Student: What surface of the target, a barstar (barnase inhibitor) domain-containing protein, does this 66-residue minibinder cover?

The target sequence is: MFYKFSLIDAESDLIIGNSSELIGLTGNCIEKMDSEVFHKIILKNFRFNDEFKEYCKKNKTYINNLYLTILNNEGIPIGSYYLILKEPQYYFRSEFSECRIELELIGELLQVAAEEDLAIWEMRRSSLTEKNVWTTLSKEQRIGWIEVARLHYKTSHNSQDQQNGKYYIDTANVTNSSDFFCALGEAINGPGGYYGYDIKSLEDCLCGGFGAAPPFVIYLLNVNSKWKKDISFVQQLKEVFSVRNVALVCN

The starting binder is: MTRRERRRDLLFRFKRAARYLFPDFAVTDNPEELIRNAEDALAENRYFGADPEAYDKLEDILERLA

Tutor: It covers a stretch of strands and loops, where hydrophobic side chains lie near acidic ones, and extends onto helices carrying both kinds of charge. The binder meets this surface with its first and third helices and the loop leading into the third. All structures and binding effects here are computed, so experiments could tell a different story.

Student: What does Arg13Lys do in the binder's first helix?

Tutor: The modelled interaction gets weaker. Arg13 forms salt bridges with the target's Glu36 and Glu108. Lysine keeps the positive charge, so arginine's reach or broader tip may matter, but this variant cannot be placed reliably enough to read its contacts.

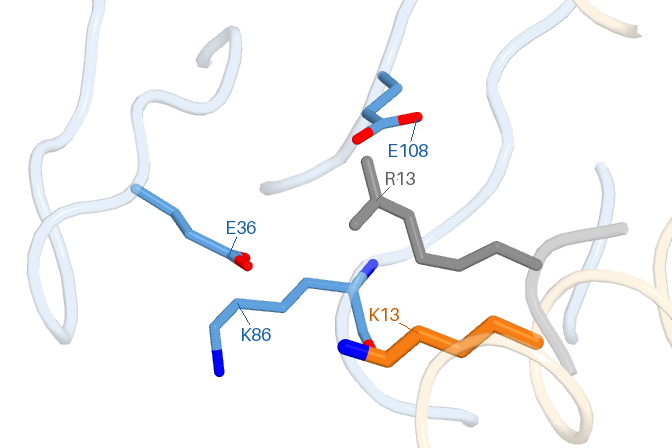
Arg13Lys near target Glu36, Lys86 and Glu108, with the old side chain gray, the new one orange and target residues blue. Dashes in these pictures mark polar contacts in a single prediction; the text counts only contacts that most of the models share.

Student: And Asp51Ser, in the loop before the third helix?

Tutor: That makes the modelled interaction much weaker than the start's. Asp51 rests against target Lys154 and forms a salt bridge with it. The variant's position is uncertain, but neutral serine cannot supply that charge pairing, which probably explains the loss.

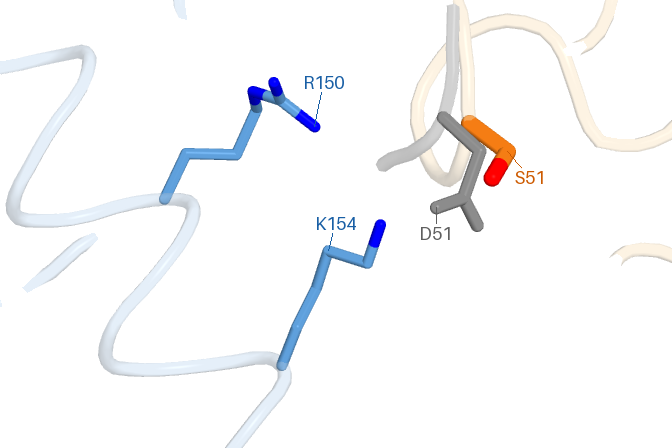
Asp51Ser with target Arg150 and Lys154.

Student: What about reversing a charge in the third helix with Glu53Lys?

Tutor: The modelled interaction weakens, so the start remains the best design so far. Glu53 touches target Gln111 and pairs with Arg150, although the target's negative Glu147 is also close. No dependable arrangement emerges for lysine. Losing the attraction to Arg150 plausibly outweighs any relief from repelling Glu147.

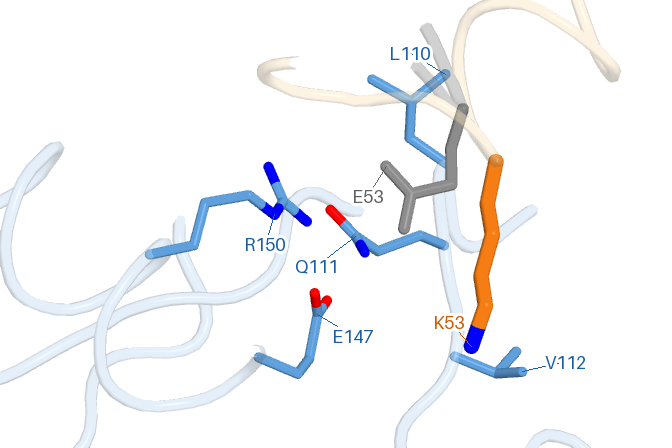
Glu53Lys with target Gln111, Glu147 and Arg150.

Student: How does the reversal Asp9Arg fare in the first helix?

Tutor: It gives a much stronger modelled interaction and becomes the best design so far. Asp9 has no lasting contact with the target, whereas Arg9 lies against Met33 and forms a salt bridge with Glu36. A long, positive side chain likely suits this acidic patch better than a short, negative one. Elsewhere, binder Arg6 gains a salt bridge to target Asp34, while binder Arg64 trades its bridge to Glu36 for contact with Ser35.

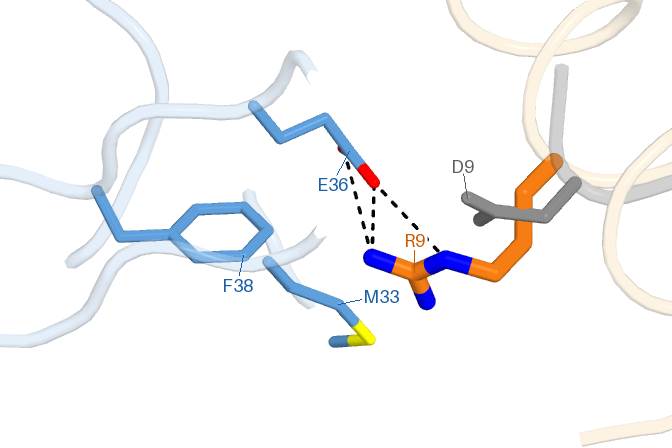
Asp9Arg with target Met33, Glu36 and Phe38.

Student: With Arg9 carried forward, what follows from Arg13Ser?

Tutor: A far weaker modelled interaction. In the best design so far, Arg13 hydrogen-bonds to the side chain and backbone of target Ser35, besides bridging to Glu36 and Glu108. The serine variant has no trustworthy placement, but a short, neutral side chain presumably cannot span those partners.

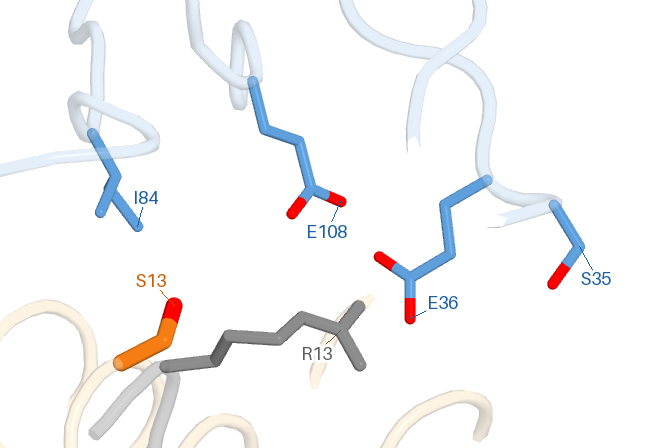
Arg13Ser with target Ser35, Glu36, Ile84 and Glu108.

Student: Glu53Asp keeps the charge and shortens the side chain. What happens?

Tutor: The modelled interaction gets weaker. Where Glu53 reaches target Arg150 and Gln111, Asp53 only grazes Leu110. Together with the lysine variant, this suggests that the position needs both a negative charge and enough length to bring it to Arg150.

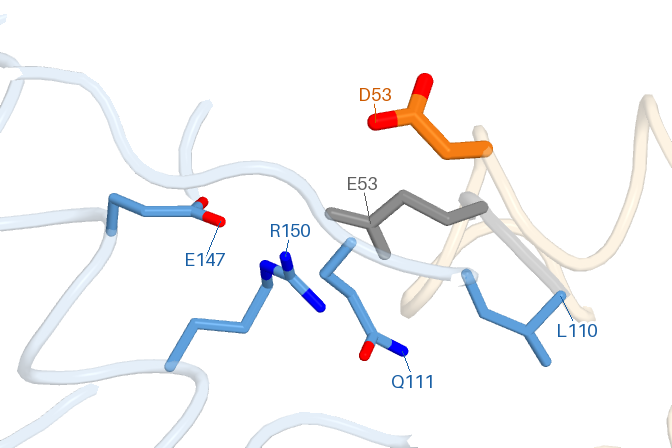
Glu53Asp with target Leu110, Gln111, Glu147 and Arg150.

Student: What about a long, uncharged side chain, as in Arg13Met?

Tutor: Here the modelled interaction becomes much weaker. Met13 sits against target Ile84 and Glu108, without arginine's salt bridges or hydrogen bonds. Binder Arg16 gains a bridge to target Glu11, but binder Arg6 loses its bridge to Asp34. The new contacts apparently cannot replace the polar network.

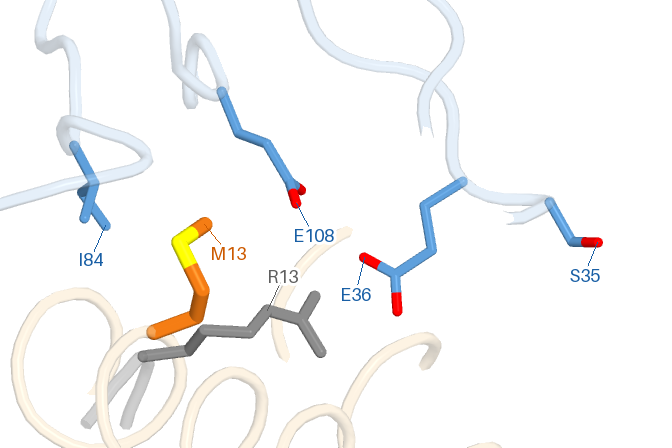
Arg13Met with target Ser35, Glu36, Ile84 and Glu108.

Student: And a branched one, Arg13Leu?

Tutor: The modelled interaction is weaker than that of the best design so far. Leu13 also leans on target Ile84 and Glu108 and gives up the polar links to Ser35, Glu36 and Glu108, probably the main cost. The contacts do not clearly explain why leucine costs less than methionine.

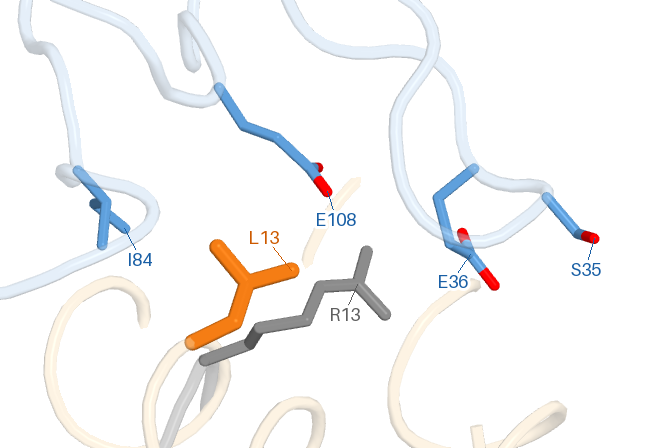
Arg13Leu with target Ser35, Glu36, Ile84 and Glu108.

Student: How does Arg13Lys behave now that Arg9 is present?

Tutor: It weakens the modelled interaction greatly. Lys13 retains the salt bridges to target Glu36 and Glu108 but lacks the hydrogen bonds to Ser35. Arginine's flat guanidinium group can donate hydrogen bonds in several directions, which may be why no replacement matches it. Charge alone is a poor guide, since lysine fares worse here than leucine.

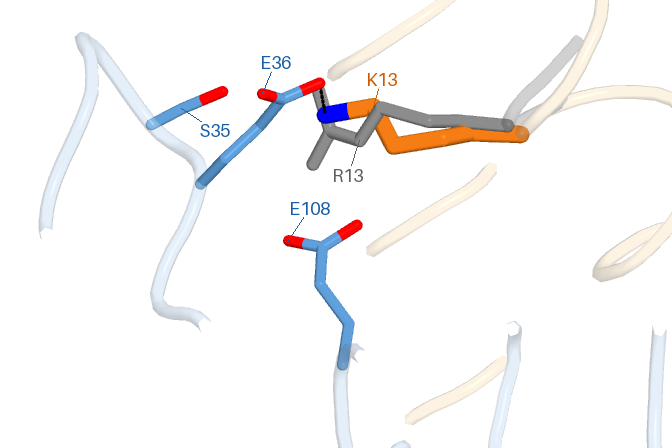
Arg13Lys with target Ser35, Glu36 and Glu108.

Student: One turn along that helix, what does Ala17Ile do?

Tutor: The modelled interaction gets stronger, and Ile17 joins Arg9 in the best design so far. Alanine scarcely reaches target Ile84, while isoleucine nestles against both Ile84 and Leu110. The larger side chain probably fills space over this hydrophobic patch. Salt bridges also appear from binder Arg16 to target Glu11 and from binder Arg64 to target Asp34.

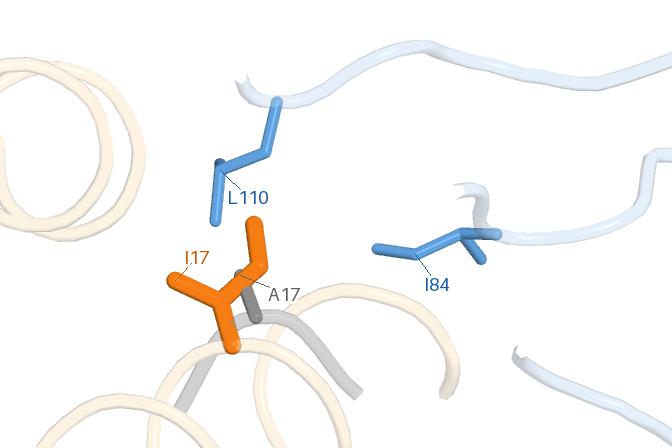
Ala17Ile with target Ile84 and Leu110.

Student: What if Tyr20Phe removes a hydroxyl farther along the helix?

Tutor: The modelled interaction stays about the same, and Tyr20 is retained. Either ring contacts target Tyr67, Tyr82 and Leu110. Phenylalanine loses the hydrogen bond to Gln111 and the contact with Lys154, suggesting that the ring's packing contributes more than the hydroxyl.

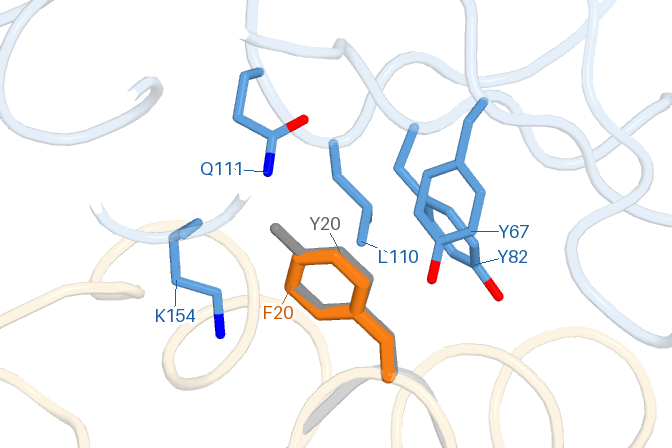
Tyr20Phe with target Tyr67, Tyr82, Leu110, Gln111 and Lys154.

Student: What is the effect of Arg9Val?

Tutor: The modelled interaction turns far weaker. In the best design so far, Arg9 lies against target Glu36 and Lys86, forms a salt bridge with Glu36 and hydrogen-bonds to the backbone of Leu85 and Lys86. Valine, like the original aspartate, makes no persistent contact. Arginine's advantage therefore seems to go beyond simply removing a negative charge.

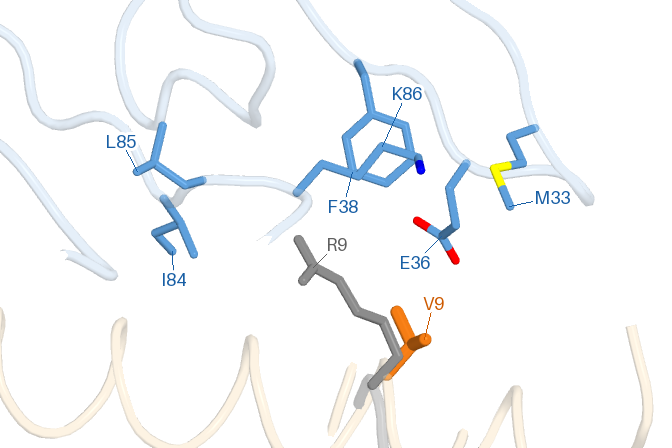
Arg9Val with target Glu36, Leu85 and Lys86 among the surrounding residues.

Student: Back in the binder's loop, what comes of Gly49His?

Tutor: There is little change in the modelled interaction, so glycine stays. Its backbone hydrogen-bonds to target Tyr194 and Asp204. With histidine, the backbone bonds to Tyr197 and Asp204, and the residue touches Lys200 and Ser201. Binder Tyr47 gains contacts while its neighbours Arg46 and Phe48 lose some, so the changes may cancel.

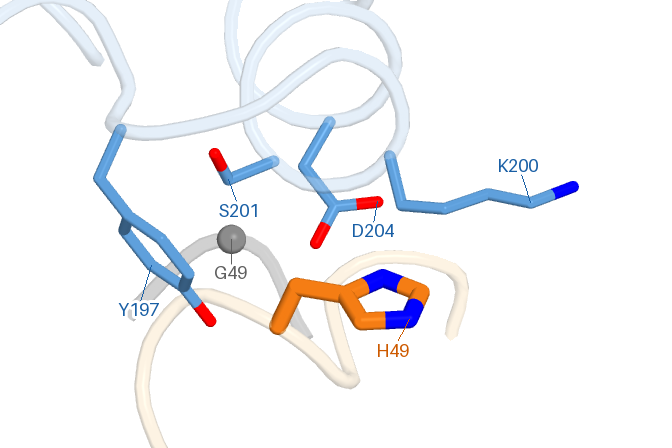
Gly49His, with the old binder overlaid on the new pose, near target Tyr197, Lys200, Ser201 and Asp204.

Student: And Tyr47Phe in the same loop?

Tutor: The modelled interaction is essentially unchanged, and the edit is not kept. Tyr47 only brushes target Asp204, whereas Phe47 settles against Phe210. Pairing aromatic rings can bury hydrophobic surface, but here it brings no evident advantage, and the contacts do not say why.

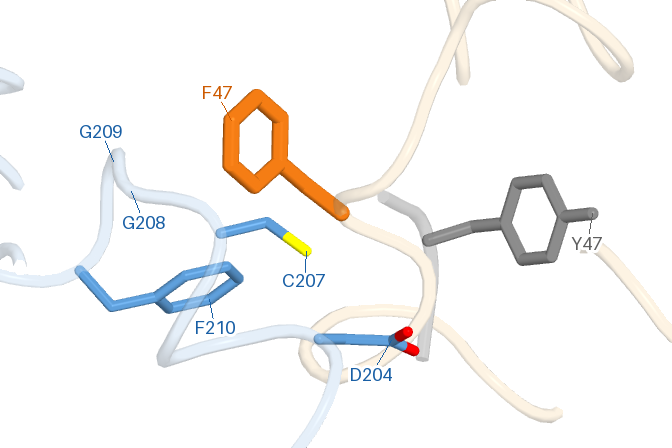
Tyr47Phe, with the old binder overlaid on the new pose, near target Asp204, Cys207 and Phe210.

Student: What does Phe14Leu do in the first helix?

Tutor: It strengthens the modelled interaction and is carried forward with Arg9 and Ile17. Neither phenylalanine nor leucine consistently touches the target, so direct contacts cannot explain this. In the loop, binder Tyr47 takes over from Arg46 against target Asp204 and Cys207. Leucine might alter the binder's internal packing and so the way it presents that loop, but this is conjecture.

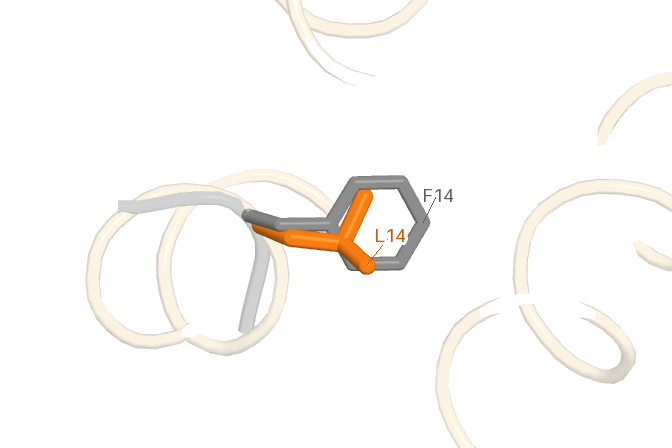
Phe14Leu, with no target residue near enough to be drawn.

Student: How about Phe48Arg in the loop?

Tutor: The modelled interaction holds roughly level, so Phe48 remains. Both residues hydrogen-bond to target Asp204 through their backbone, which may explain why such different side chains are tolerated. Binder Gly49 loses its bond to target Tyr194, and binder Ala54 its contact with Leu110, without an apparent net cost.

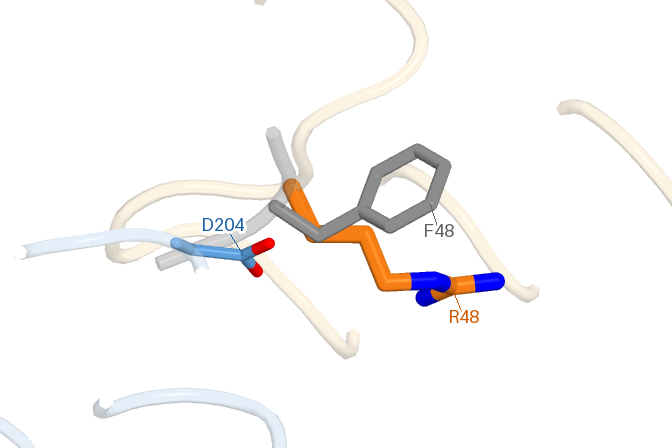
Phe48Arg with target Asp204.

Student: Which design ranks highest overall?

Tutor: The one carrying Asp9Arg/Phe14Leu/Ala17Ile, whose modelled interaction is much stronger than the start's and whose interface is predicted with confidence.

Its sequence is: MTRRERRRRLLFRLKRIARYLFPDFAVTDNPEELIRNAEDALAENRYFGADPEAYDKLEDILERLA

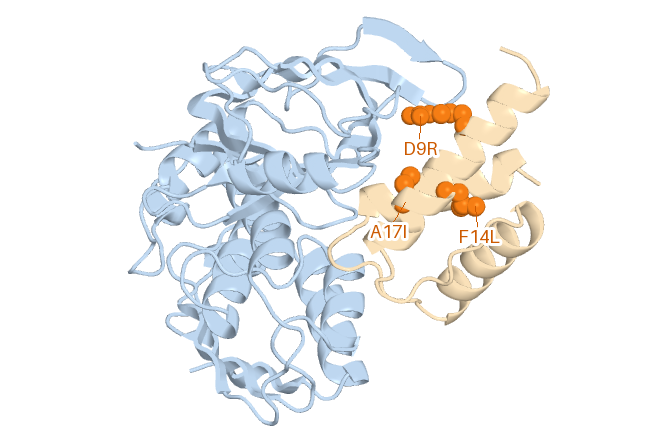
The whole complex, with the target pale blue, the binder pale orange and the Asp9Arg/Phe14Leu/Ala17Ile side chains as orange spheres.

Student: So what does this target want from a binder?

Tutor: On the first helix, the predictions favor arginine at binder positions 9 and 13, where it combines hydrogen bonds with salt bridges to the target's acidic patch around Glu36 and Glu108. They favor hydrophobic bulk at 17, with isoleucine against target Ile84 and Leu110, and accept either tyrosine or phenylalanine at 20. Leucine is preferred to phenylalanine at 14, apparently for an indirect reason.

Facing the target's helices, the favored charges are negative: binder Asp51 for target Lys154, and binder Glu53, with its full length, for target Arg150. Loop positions 48 and 49 hold target Asp204 through their backbone and, like 47, tolerate the replacements tried without benefiting.

The predictions argue against replacing either arginine, even with lysine at 13, against removing the charge at 51, and against shortening the side chain or reversing its charge at 53. They favor side chains that match the local charge and also have the reach and shape to meet their partners.